Tuning an antibody against an anti-sigma factor antagonist

The target is an anti-sigma factor antagonist from Spirochaetota: MEYHIEERKDVIIIYCQERLDINSSWSLEEEVMEKIDKNFKYFVFEFTNTQYISSSGIRVIVSTHNKLKSRGGALYLANPSDSVRVILKLVELEGILNIVDSLETALNAINEKRK

The starting antibody Fv, with its heavy chain (HC) and light chain (LC) each numbered sequentially: VH: DVQLQESGPSLVKPSQTLSLTCSVTGDSVSDSSSSWIRKFPGNRLEYMGFVDEWGDTYYNPSLKSRISITRDTSKNQYYLDLNSVTTEDTATYYCANRRIRYWGQGTLVTVSA VL: DIVLTQSPATLSVTPGNSVSLSCRASQSVSKYLHWYQQKSHESPRLLIKYASELESGIPSRFSGSGSGTDFTLSINSVETEDFGMYFCQQASRPLVTFGGGTKLEIK

The two are predicted to dock like this:
Amino acid sequence: MEYHIEERKDVIIIYCQERLDINSSWSLEEEVMEKIDKNFKYFVFEFTNTQYISSSGIRVIVSTHNKLKSRGGALYLANPSDSVRVILKLVELEGILNIVDSLETALNAINEKRK
Amino acid sequence: DVQLQESGPSLVKPSQTLSLTCSVTGDSVSDSSSSWIRKFPGNRLEYMGFVDEWGDTYYNPSLKSRISITRDTSKNQYYLDLNSVTTEDTATYYCANRRIRYWGQGTLVTVSA
Amino acid sequence: DIVLTQSPATLSVTPGNSVSLSCRASQSVSKYLHWYQQKSHESPRLLIKYASELESGIPSRFSGSGSGTDFTLSINSVETEDFGMYFCQQASRPLVTFGGGTKLEIK
């Protein structure tokens, strides 16, 4: 299953699927790593349509967060649903990850970080 | 640069366990994942499975009852165990990273009485 | 399992001519299709990733195209070092699968 991906300058925006299960998480990691290999450092995972994240999805999110942070970049999670927020809180990641309530908030935060 | 190198016996008897080691340099196994792939006589490639940086595994369903992939972070190594081998397990065995960009040199294992 | 069918099984070519190798998937793999070259006594080498992206260090005479179920590897003006096996590989699911290979040999 293919992800809708948008590139705005040096920011990669990945529109995540309804479920981040083992298969879609596999594909997500492939897309992320390929863009990191091309020296992109700023990513947004757009969760408007995402209702469920598996343990595989959580691991990709955490791995991506850590990889980008070590390279002076950042990952933002935009528009998480209430169900996704509950999952992130349960696994104690809500305070660690950069969670924002809109794509534009994520883009503004990235712009400020680059200054 | 990441380098992968397989080691282990070149001959295994039927019904025994085939055990191989993948030694990693240029990366830490605590932060990475590895795959095992084999190539049969006749050039057919088969993906066997992986172990990830969390220690969780995925195995090819055709091998699931016989395969174990593990790691030792203190030795920076991955391991393949394949139980109850037959002559049909004769192949060249490779370790590779999860994305299958880097391959080891491969090691031929013959299963013969 | 996603079955990848490569054709032809063997392709004989005179150096300098161009060839195309086919890989067909039993179900859609989107763009998650990679091509490898394997010469005798060597490990596989990645040529093309994501159907059409040339891997760094691979000569520009190699190119890839396709999406979904039908994919093509093209070699423009084959050189003597290009002879060997070519495999496609899908990465759309955790159970990675490979095609049966195409042997490229001198005519």

All structures and binding effects here are predicted rather than measured, and they could be mistaken.

1. LC Lys49, a framework residue, lies against target Glu34 and forms a salt bridge with it. Is there any binding penalty from Lys49Arg? Prediction: None, and no bonus either. The arginine pairs with target Asp37 instead, while LC Lys31 picks up Glu34, so the charge pairs seem merely to be reshuffled. The starting design remains the current lead.

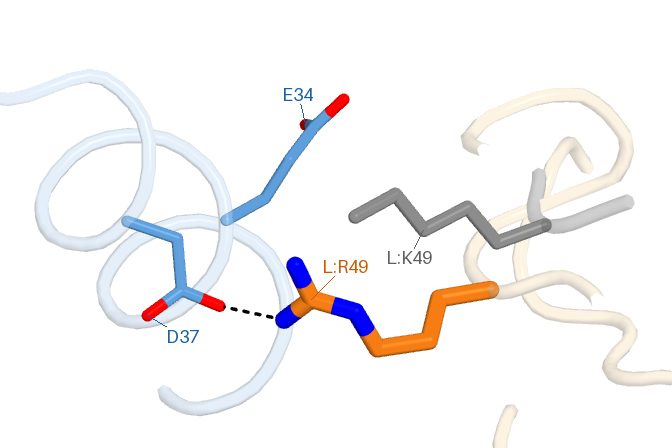
LC Lys49Arg near target Glu34 and Asp37, with the old side chain gray, the new one orange and target residues blue. Here and below, any dashes link polar atoms that lie close in one sampled model; the text follows the consensus of the predictions, so the two can differ.

2. HC Glu53 in CDR-H2 sits near the like-charged target Glu29, while LC Tyr50 in CDR-L2 rests on target Glu30 and Glu34 and hydrogen-bonds to Glu30's side chain and backbone. Does the mutant with HC Glu53Arg and LC Tyr50Arg bind less well than the current lead? Prediction: Yes, far less well. No reliable pose emerges. Arginine might seem to suit these acidic neighbors, but losing the tyrosine's fit may outweigh that; neither substitution is tested alone.

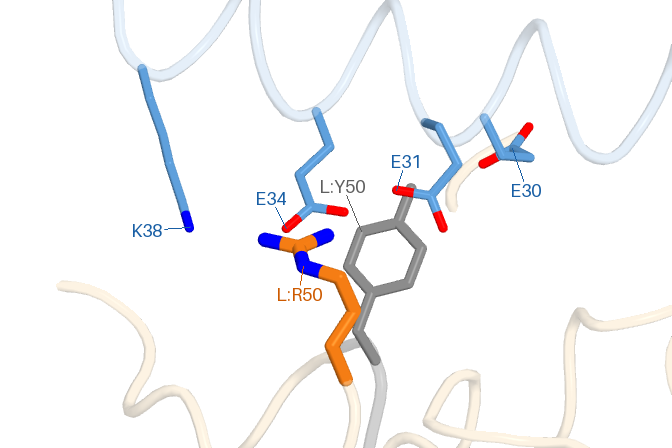
LC Tyr50Arg with target Glu30, Glu31, Glu34 and Lys38.

3. HC Trp54 in CDR-H2 leans on target Arg59 and Val62. Where does Trp54Tyr stand relative to the current lead? Prediction: Level with it. The tyrosine touches target Ser63 and hydrogen-bonds to Asn66, and HC Glu53 gains a bond to Ser63. These contacts may offset the lost packing, but the substitution is not kept.

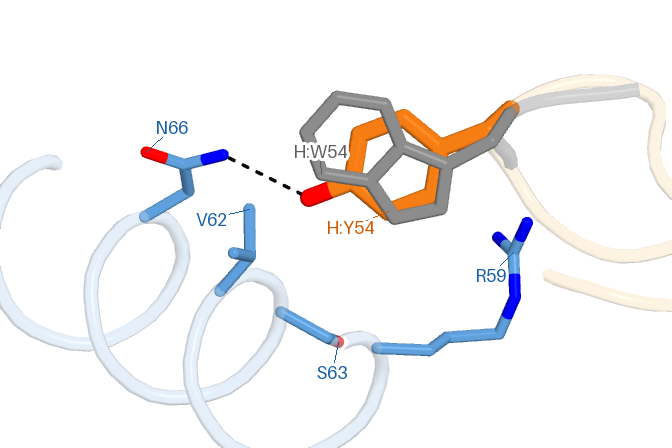
HC Trp54Tyr with target Arg59, Val62, Ser63 and Asn66, the old binder overlaid on the new pose.

4. In CDR-H3, HC Arg98 contacts target Trp26 and pairs with Glu29, and HC Arg101 pairs with target Glu30, which also bonds to LC Tyr50. Do HC Arg98Asp, HC Arg101Lys and LC Tyr50Lys together weaken the interaction? Prediction: Yes, they weaken it. The pose is uncertain. Putting aspartate beside an acidic helix is a plausible cause, though the three effects cannot be separated.

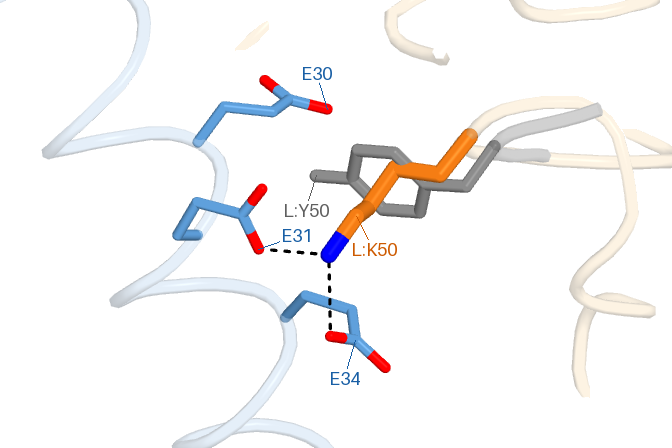
LC Tyr50Lys with target Glu30, Glu31 and Glu34.

5. LC Tyr32 in CDR-L1 covers target Ser27 and Glu31 and hydrogen-bonds to the latter. Which binds more strongly, Tyr32Asn or the current lead? Prediction: The current lead. The mutant has no dependable pose. Asparagine can still form hydrogen bonds, but it probably cannot replace the ring's reach and broad surface.

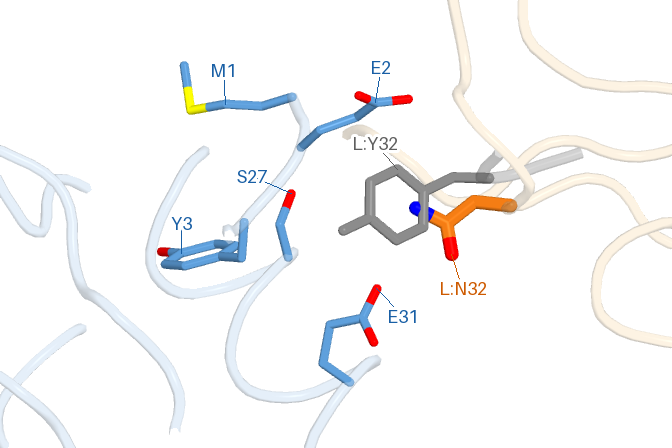
LC Tyr32Asn with the target's N-terminal residues, Ser27 and Glu31.

6. If you tried LC Tyr32Arg at that same contact with target Ser27 and Glu31, what would you anticipate for binding? Prediction: A decline. Again the placement is unclear. Arginine offers length and a charge complementary to Glu31, which suggests that the ring's shape matters more than either.

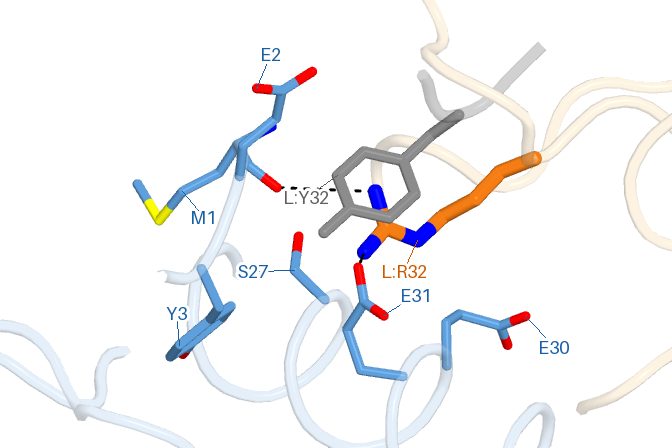
LC Tyr32Arg with the target's N-terminal residues, Ser27, Glu30 and Glu31.

7. In CDR-L3, LC Ala91 hydrogen-bonds through its backbone to target Trp26, and LC Arg93 only grazes target Asn23 and Trp26. Is there a binding penalty from combining Ala91Ser and Arg93Gln? Prediction: None; it's a bonus. Ser91 keeps the backbone bond and adds one to target Glu30, while Gln93 settles against Asn23. HC Arg99 also gains contact with Trp26 and takes over target Glu29 from HC Arg98, giving up Asp37. A closer polar fit may explain the gain, and both substitutions enter the current lead.

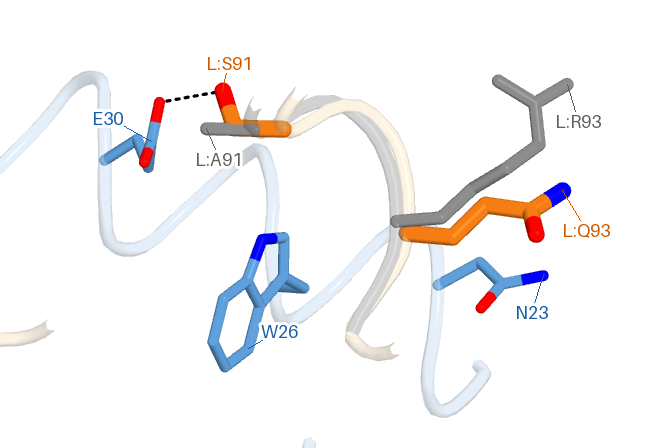
LC Ala91Ser and Arg93Gln with target Asn23, Trp26 and Glu30.

8. LC Ser91 now bonds to target Trp26 and Glu30, and its neighbor LC Ser92 just brushes target Asn23, Trp26 and Ser27. Does the mutant with Ser91Tyr and Ser92Asn bind less well than the current lead? Prediction: Yes, much less well. No convincing pose is found. Both side chains grow, so crowding is possible, but this pair alone cannot show which is responsible.

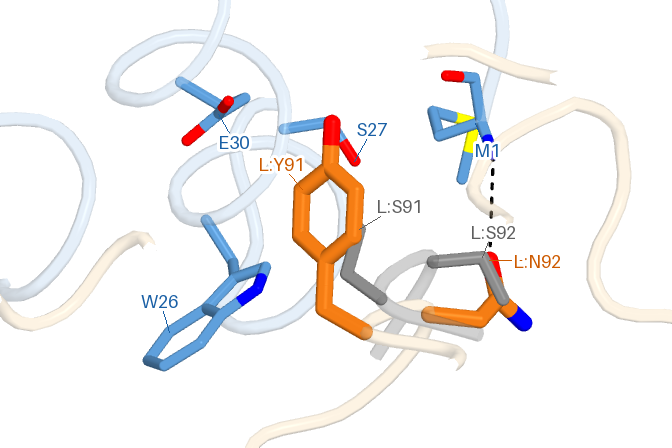
LC Ser91Tyr and Ser92Asn with target Met1, Trp26, Ser27 and Glu30.

9. In the current lead, HC Trp54 rests on target Arg59. Where does Trp54Phe stand by comparison? Prediction: About level. Phenylalanine touches target Arg59, Val62 and Ser63, so a smaller ring appears sufficient. Elsewhere, HC Arg101 gains a salt bridge to target Glu34 as HC Arg99 loses one to Glu30. Tryptophan stays.

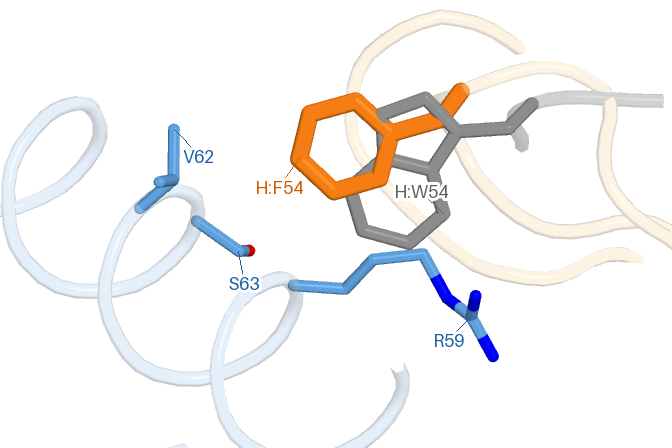
HC Trp54Phe with target Arg59, Val62 and Ser63.

10. HC Glu53 still sits close to the negative charge of target Glu29. Does Glu53Asp weaken the interaction? Prediction: No, the interaction tightens. The aspartate remains near Glu29 but hydrogen-bonds to target Ser63, as does HC Trp54, and the backbone of HC Asp31 bonds to target Lys67. The shorter side chain may seat the loop better, even though HC Asp52 loses its salt bridge to target Arg59. This mutant becomes the current lead.

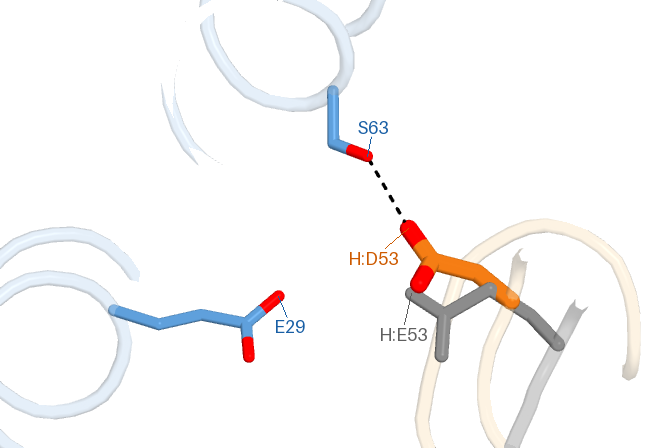
HC Glu53Asp with target Glu29 and Ser63.

11. LC Ser91 retains its bonds to target Trp26 and Glu30. Which binds more strongly, Ser91Tyr alone or the current lead? Prediction: The current lead, by a wide margin. Tyrosine keeps the backbone bond and presses against Glu30 without hydrogen-bonding to it. HC Arg99 loses its bond to the Trp26 backbone, and HC Arg98 its bridge to target Asp37. The bulk probably disturbs CDR-H3, and could also account for mutant 8.

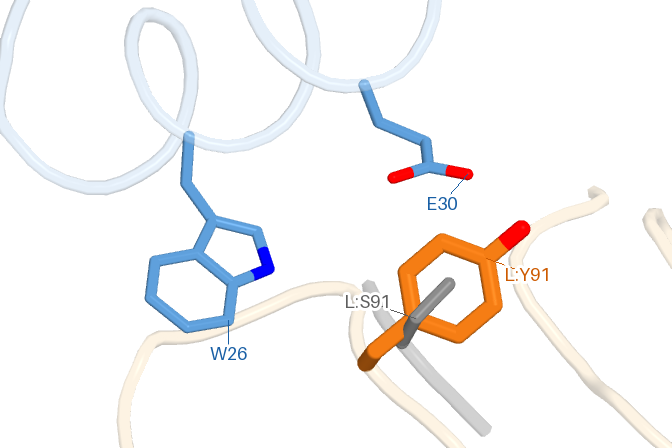
LC Ser91Tyr with target Trp26 and Glu30.

12. With HC Asp53 beside it, HC Trp54 lies on target Arg59 and Val62 and hydrogen-bonds to Ser63. What would you anticipate from Trp54Phe now? Prediction: An improvement. Phenylalanine keeps the packing without the hydrogen bond, and HC Asp52 and Asp53 form salt bridges to Arg59 while HC Asp56 lets go. The contrast with mutant 9 suggests that the smaller ring's benefit depends on the neighboring aspartate. Phe54 joins the current lead.

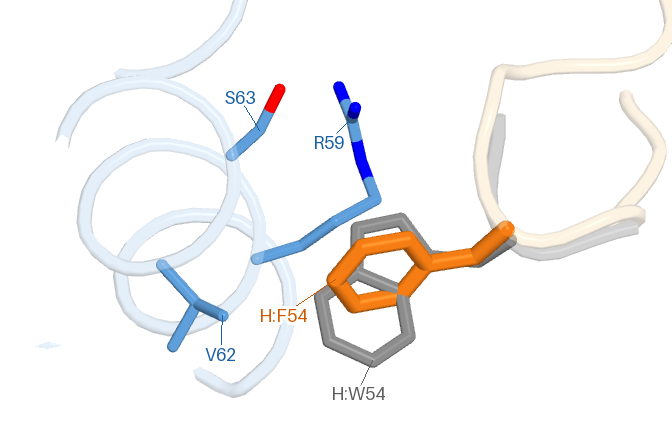
HC Trp54Phe beside target Arg59, Val62 and Ser63.

13. HC Arg99 lies along target Trp26, Glu30 and Met33, bonds to the Trp26 backbone and pairs with Glu29 and Glu30, though it is also near the like-charged Arg59. Is there any binding penalty from Arg99Trp? Prediction: Yes, a penalty. Tryptophan covers much the same surface but makes none of those polar bonds. HC Arg98 takes up Glu29 and loses target Asp37. Packing alone seems insufficient on this acidic patch.

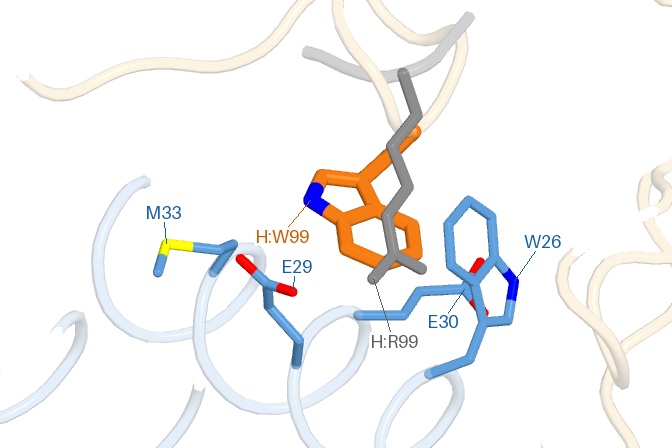
HC Arg99Trp with target Trp26, Glu29, Glu30 and Met33.

14. LC Tyr32 still covers target Ser27 and Glu31, with a hydrogen bond to Glu31. Does Tyr32Phe bind less well than the current lead? Prediction: No, about as well. The ring rests on target Glu30 and Glu31, and the pose shifts, rearranging heavy-chain contacts. Taken with mutants 5 and 6, this suggests that the ring matters more than its hydroxyl. Tyrosine is retained.

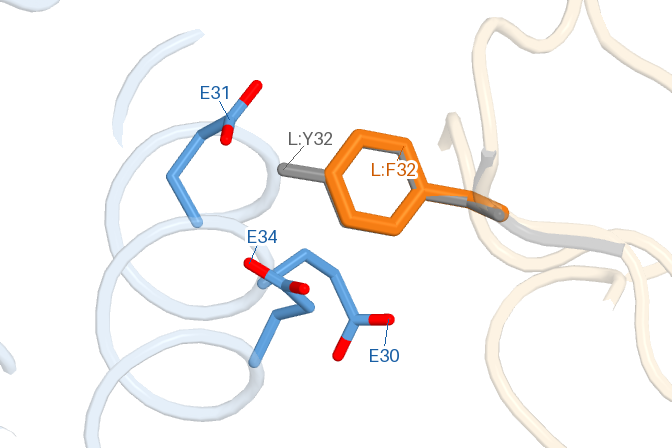
LC Tyr32Phe with target Glu30, Glu31 and Glu34, the old binder overlaid on the new pose.

15. LC Ser30 in CDR-L1 touches Met1 at the target's N-terminus. Where does Ser30Arg stand relative to the current lead? Prediction: Behind it. The arginine lies against target Glu2 without forming a salt bridge, and HC Arg98 loses its bridge to target Asp37. The local contacts offer no clear explanation.

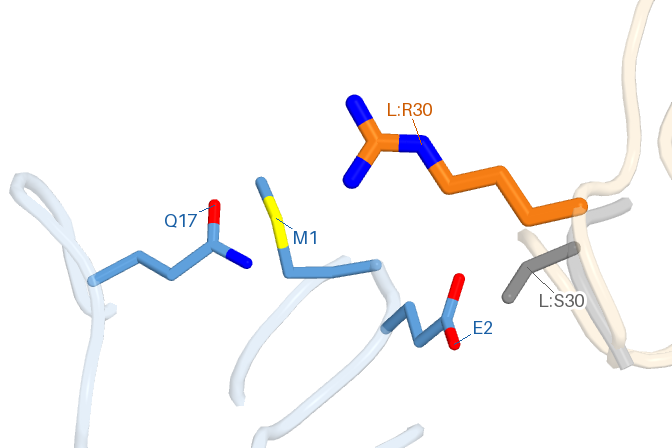
LC Ser30Arg with target Met1, Glu2 and Gln17.

16. HC Ser33 in CDR-H1 has no consistent target contact, whereas HC Arg99 engages target Trp26, Glu29, Glu30 and Met33. Do Ser33His and Arg99Trp together weaken the interaction? Prediction: Yes, greatly. The histidine hardly reaches Glu29, and the tryptophan rests only on Trp26 and Glu29. Losing the arginine probably contributes, as in mutant 13, and the two new rings may also compete for room.

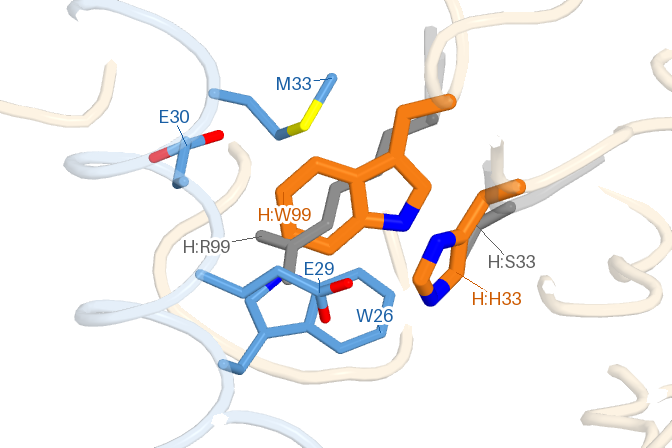
HC Ser33His and Arg99Trp with target Trp26, Glu29, Glu30 and Met33.

17. HC Asp52 in CDR-H2 pairs with target Arg59, HC Arg99 with target Glu29 and Glu30, and LC Ser30 touches target Met1. Which binds more strongly, the current lead or a mutant with HC Asp52Tyr, HC Arg99Val and LC Ser30Tyr? Prediction: The current lead. Tyr52 lies on Glu29, Val99 scarcely reaches target Met33, and Tyr30 touches Met1 and Glu2. The lost salt bridges are a likely cost, though no single substitution can be blamed.

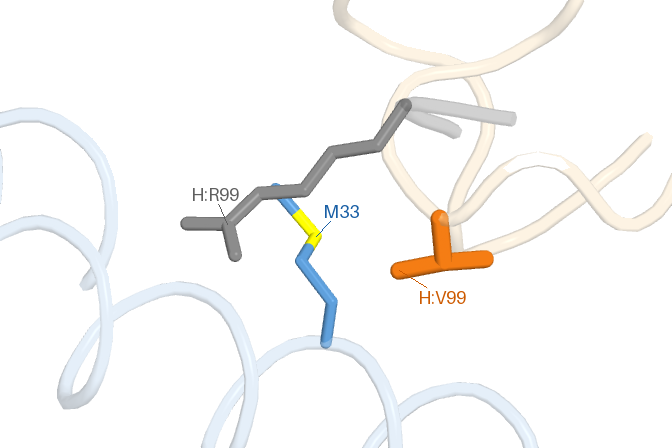
HC Arg99Val with target Met33, the old binder overlaid on the new pose.

18. HC Ser33 has no steady partner, LC His34 in CDR-L1 only skims target Glu30, and LC Val96 in CDR-L3 brushes target Trp26. What would you anticipate from HC Ser33His, LC His34Arg and LC Val96Asp together? Prediction: An improvement. His33 lies against Trp26 and target Glu29, hydrogen-bonding to Glu29; Arg34 forms a salt bridge with Glu30; and Asp96 touches and hydrogen-bonds to Trp26. Unlike in mutant 16, HC Arg99 is still present. Giving underused positions specific partners probably helps, although the credit cannot be divided. All three substitutions are kept.

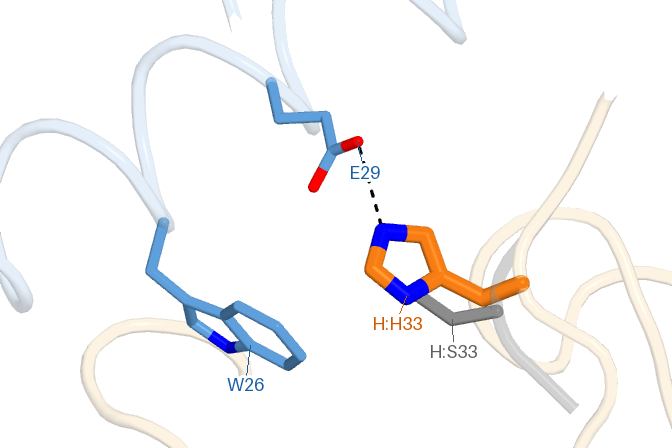
HC Ser33His with target Trp26 and Glu29.

Mutant 18 is the best design overall and is predicted to bind far better than the start, with a confidently modelled interface. It carries HC Ser33His, Glu53Asp and Trp54Phe, plus LC His34Arg, Ala91Ser, Arg93Gln and Val96Asp.

Final sequences: VH: DVQLQESGPSLVKPSQTLSLTCSVTGDSVSDSHSSWIRKFPGNRLEYMGFVDDFGDTYYNPSLKSRISITRDTSKNQYYLDLNSVTTEDTATYYCANRRIRYWGQGTLVTVSA VL: DIVLTQSPATLSVTPGNSVSLSCRASQSVSKYLRWYQQKSHESPRLLIKYASELESGIPSRFSGSGSGTDFTLSINSVETEDFGMYFCQQSSQPLDTFGGGTKLEIK

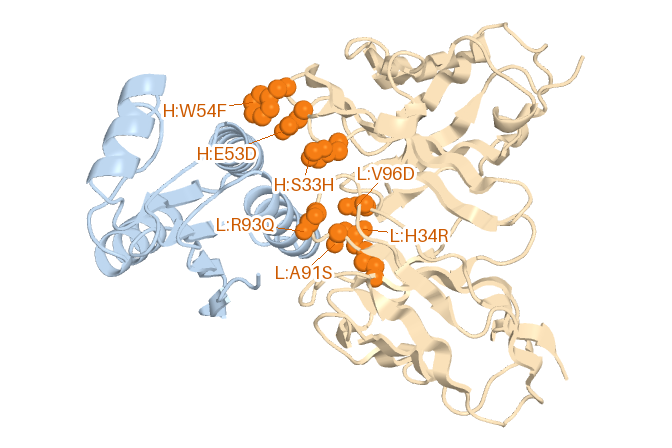
The whole final complex, with the target pale blue, the binder pale orange and side chains that differ from the start as orange spheres.

So what does this target want? The predictions favor surrounding its Trp26, here with HC His33, Phe50 and Arg99 and LC Pro94 and Asp96. Along the target's acidic stretch from Glu29 to Asp37, they favor well-placed positive residues (HC Arg98, Arg99 and Arg101; LC Lys31, Arg34 and Lys49), aromatic rings at LC 32 and 50, and a small hydrogen-bonding side chain at LC 91. Around target Arg59, Val62, Ser63 and Lys67, they favor aspartates at HC 52, 53 and 56, with phenylalanine at HC 54. Several of these residues are supported only by modelled contacts or combined substitutions.

The predictions argue against bulk at LC 91, uncharged replacements for HC Arg99 and loss of the ring at LC 32. They also discourage adding arginine simply because a target glutamate is nearby: at LC 30 and 32, that lowers predicted binding.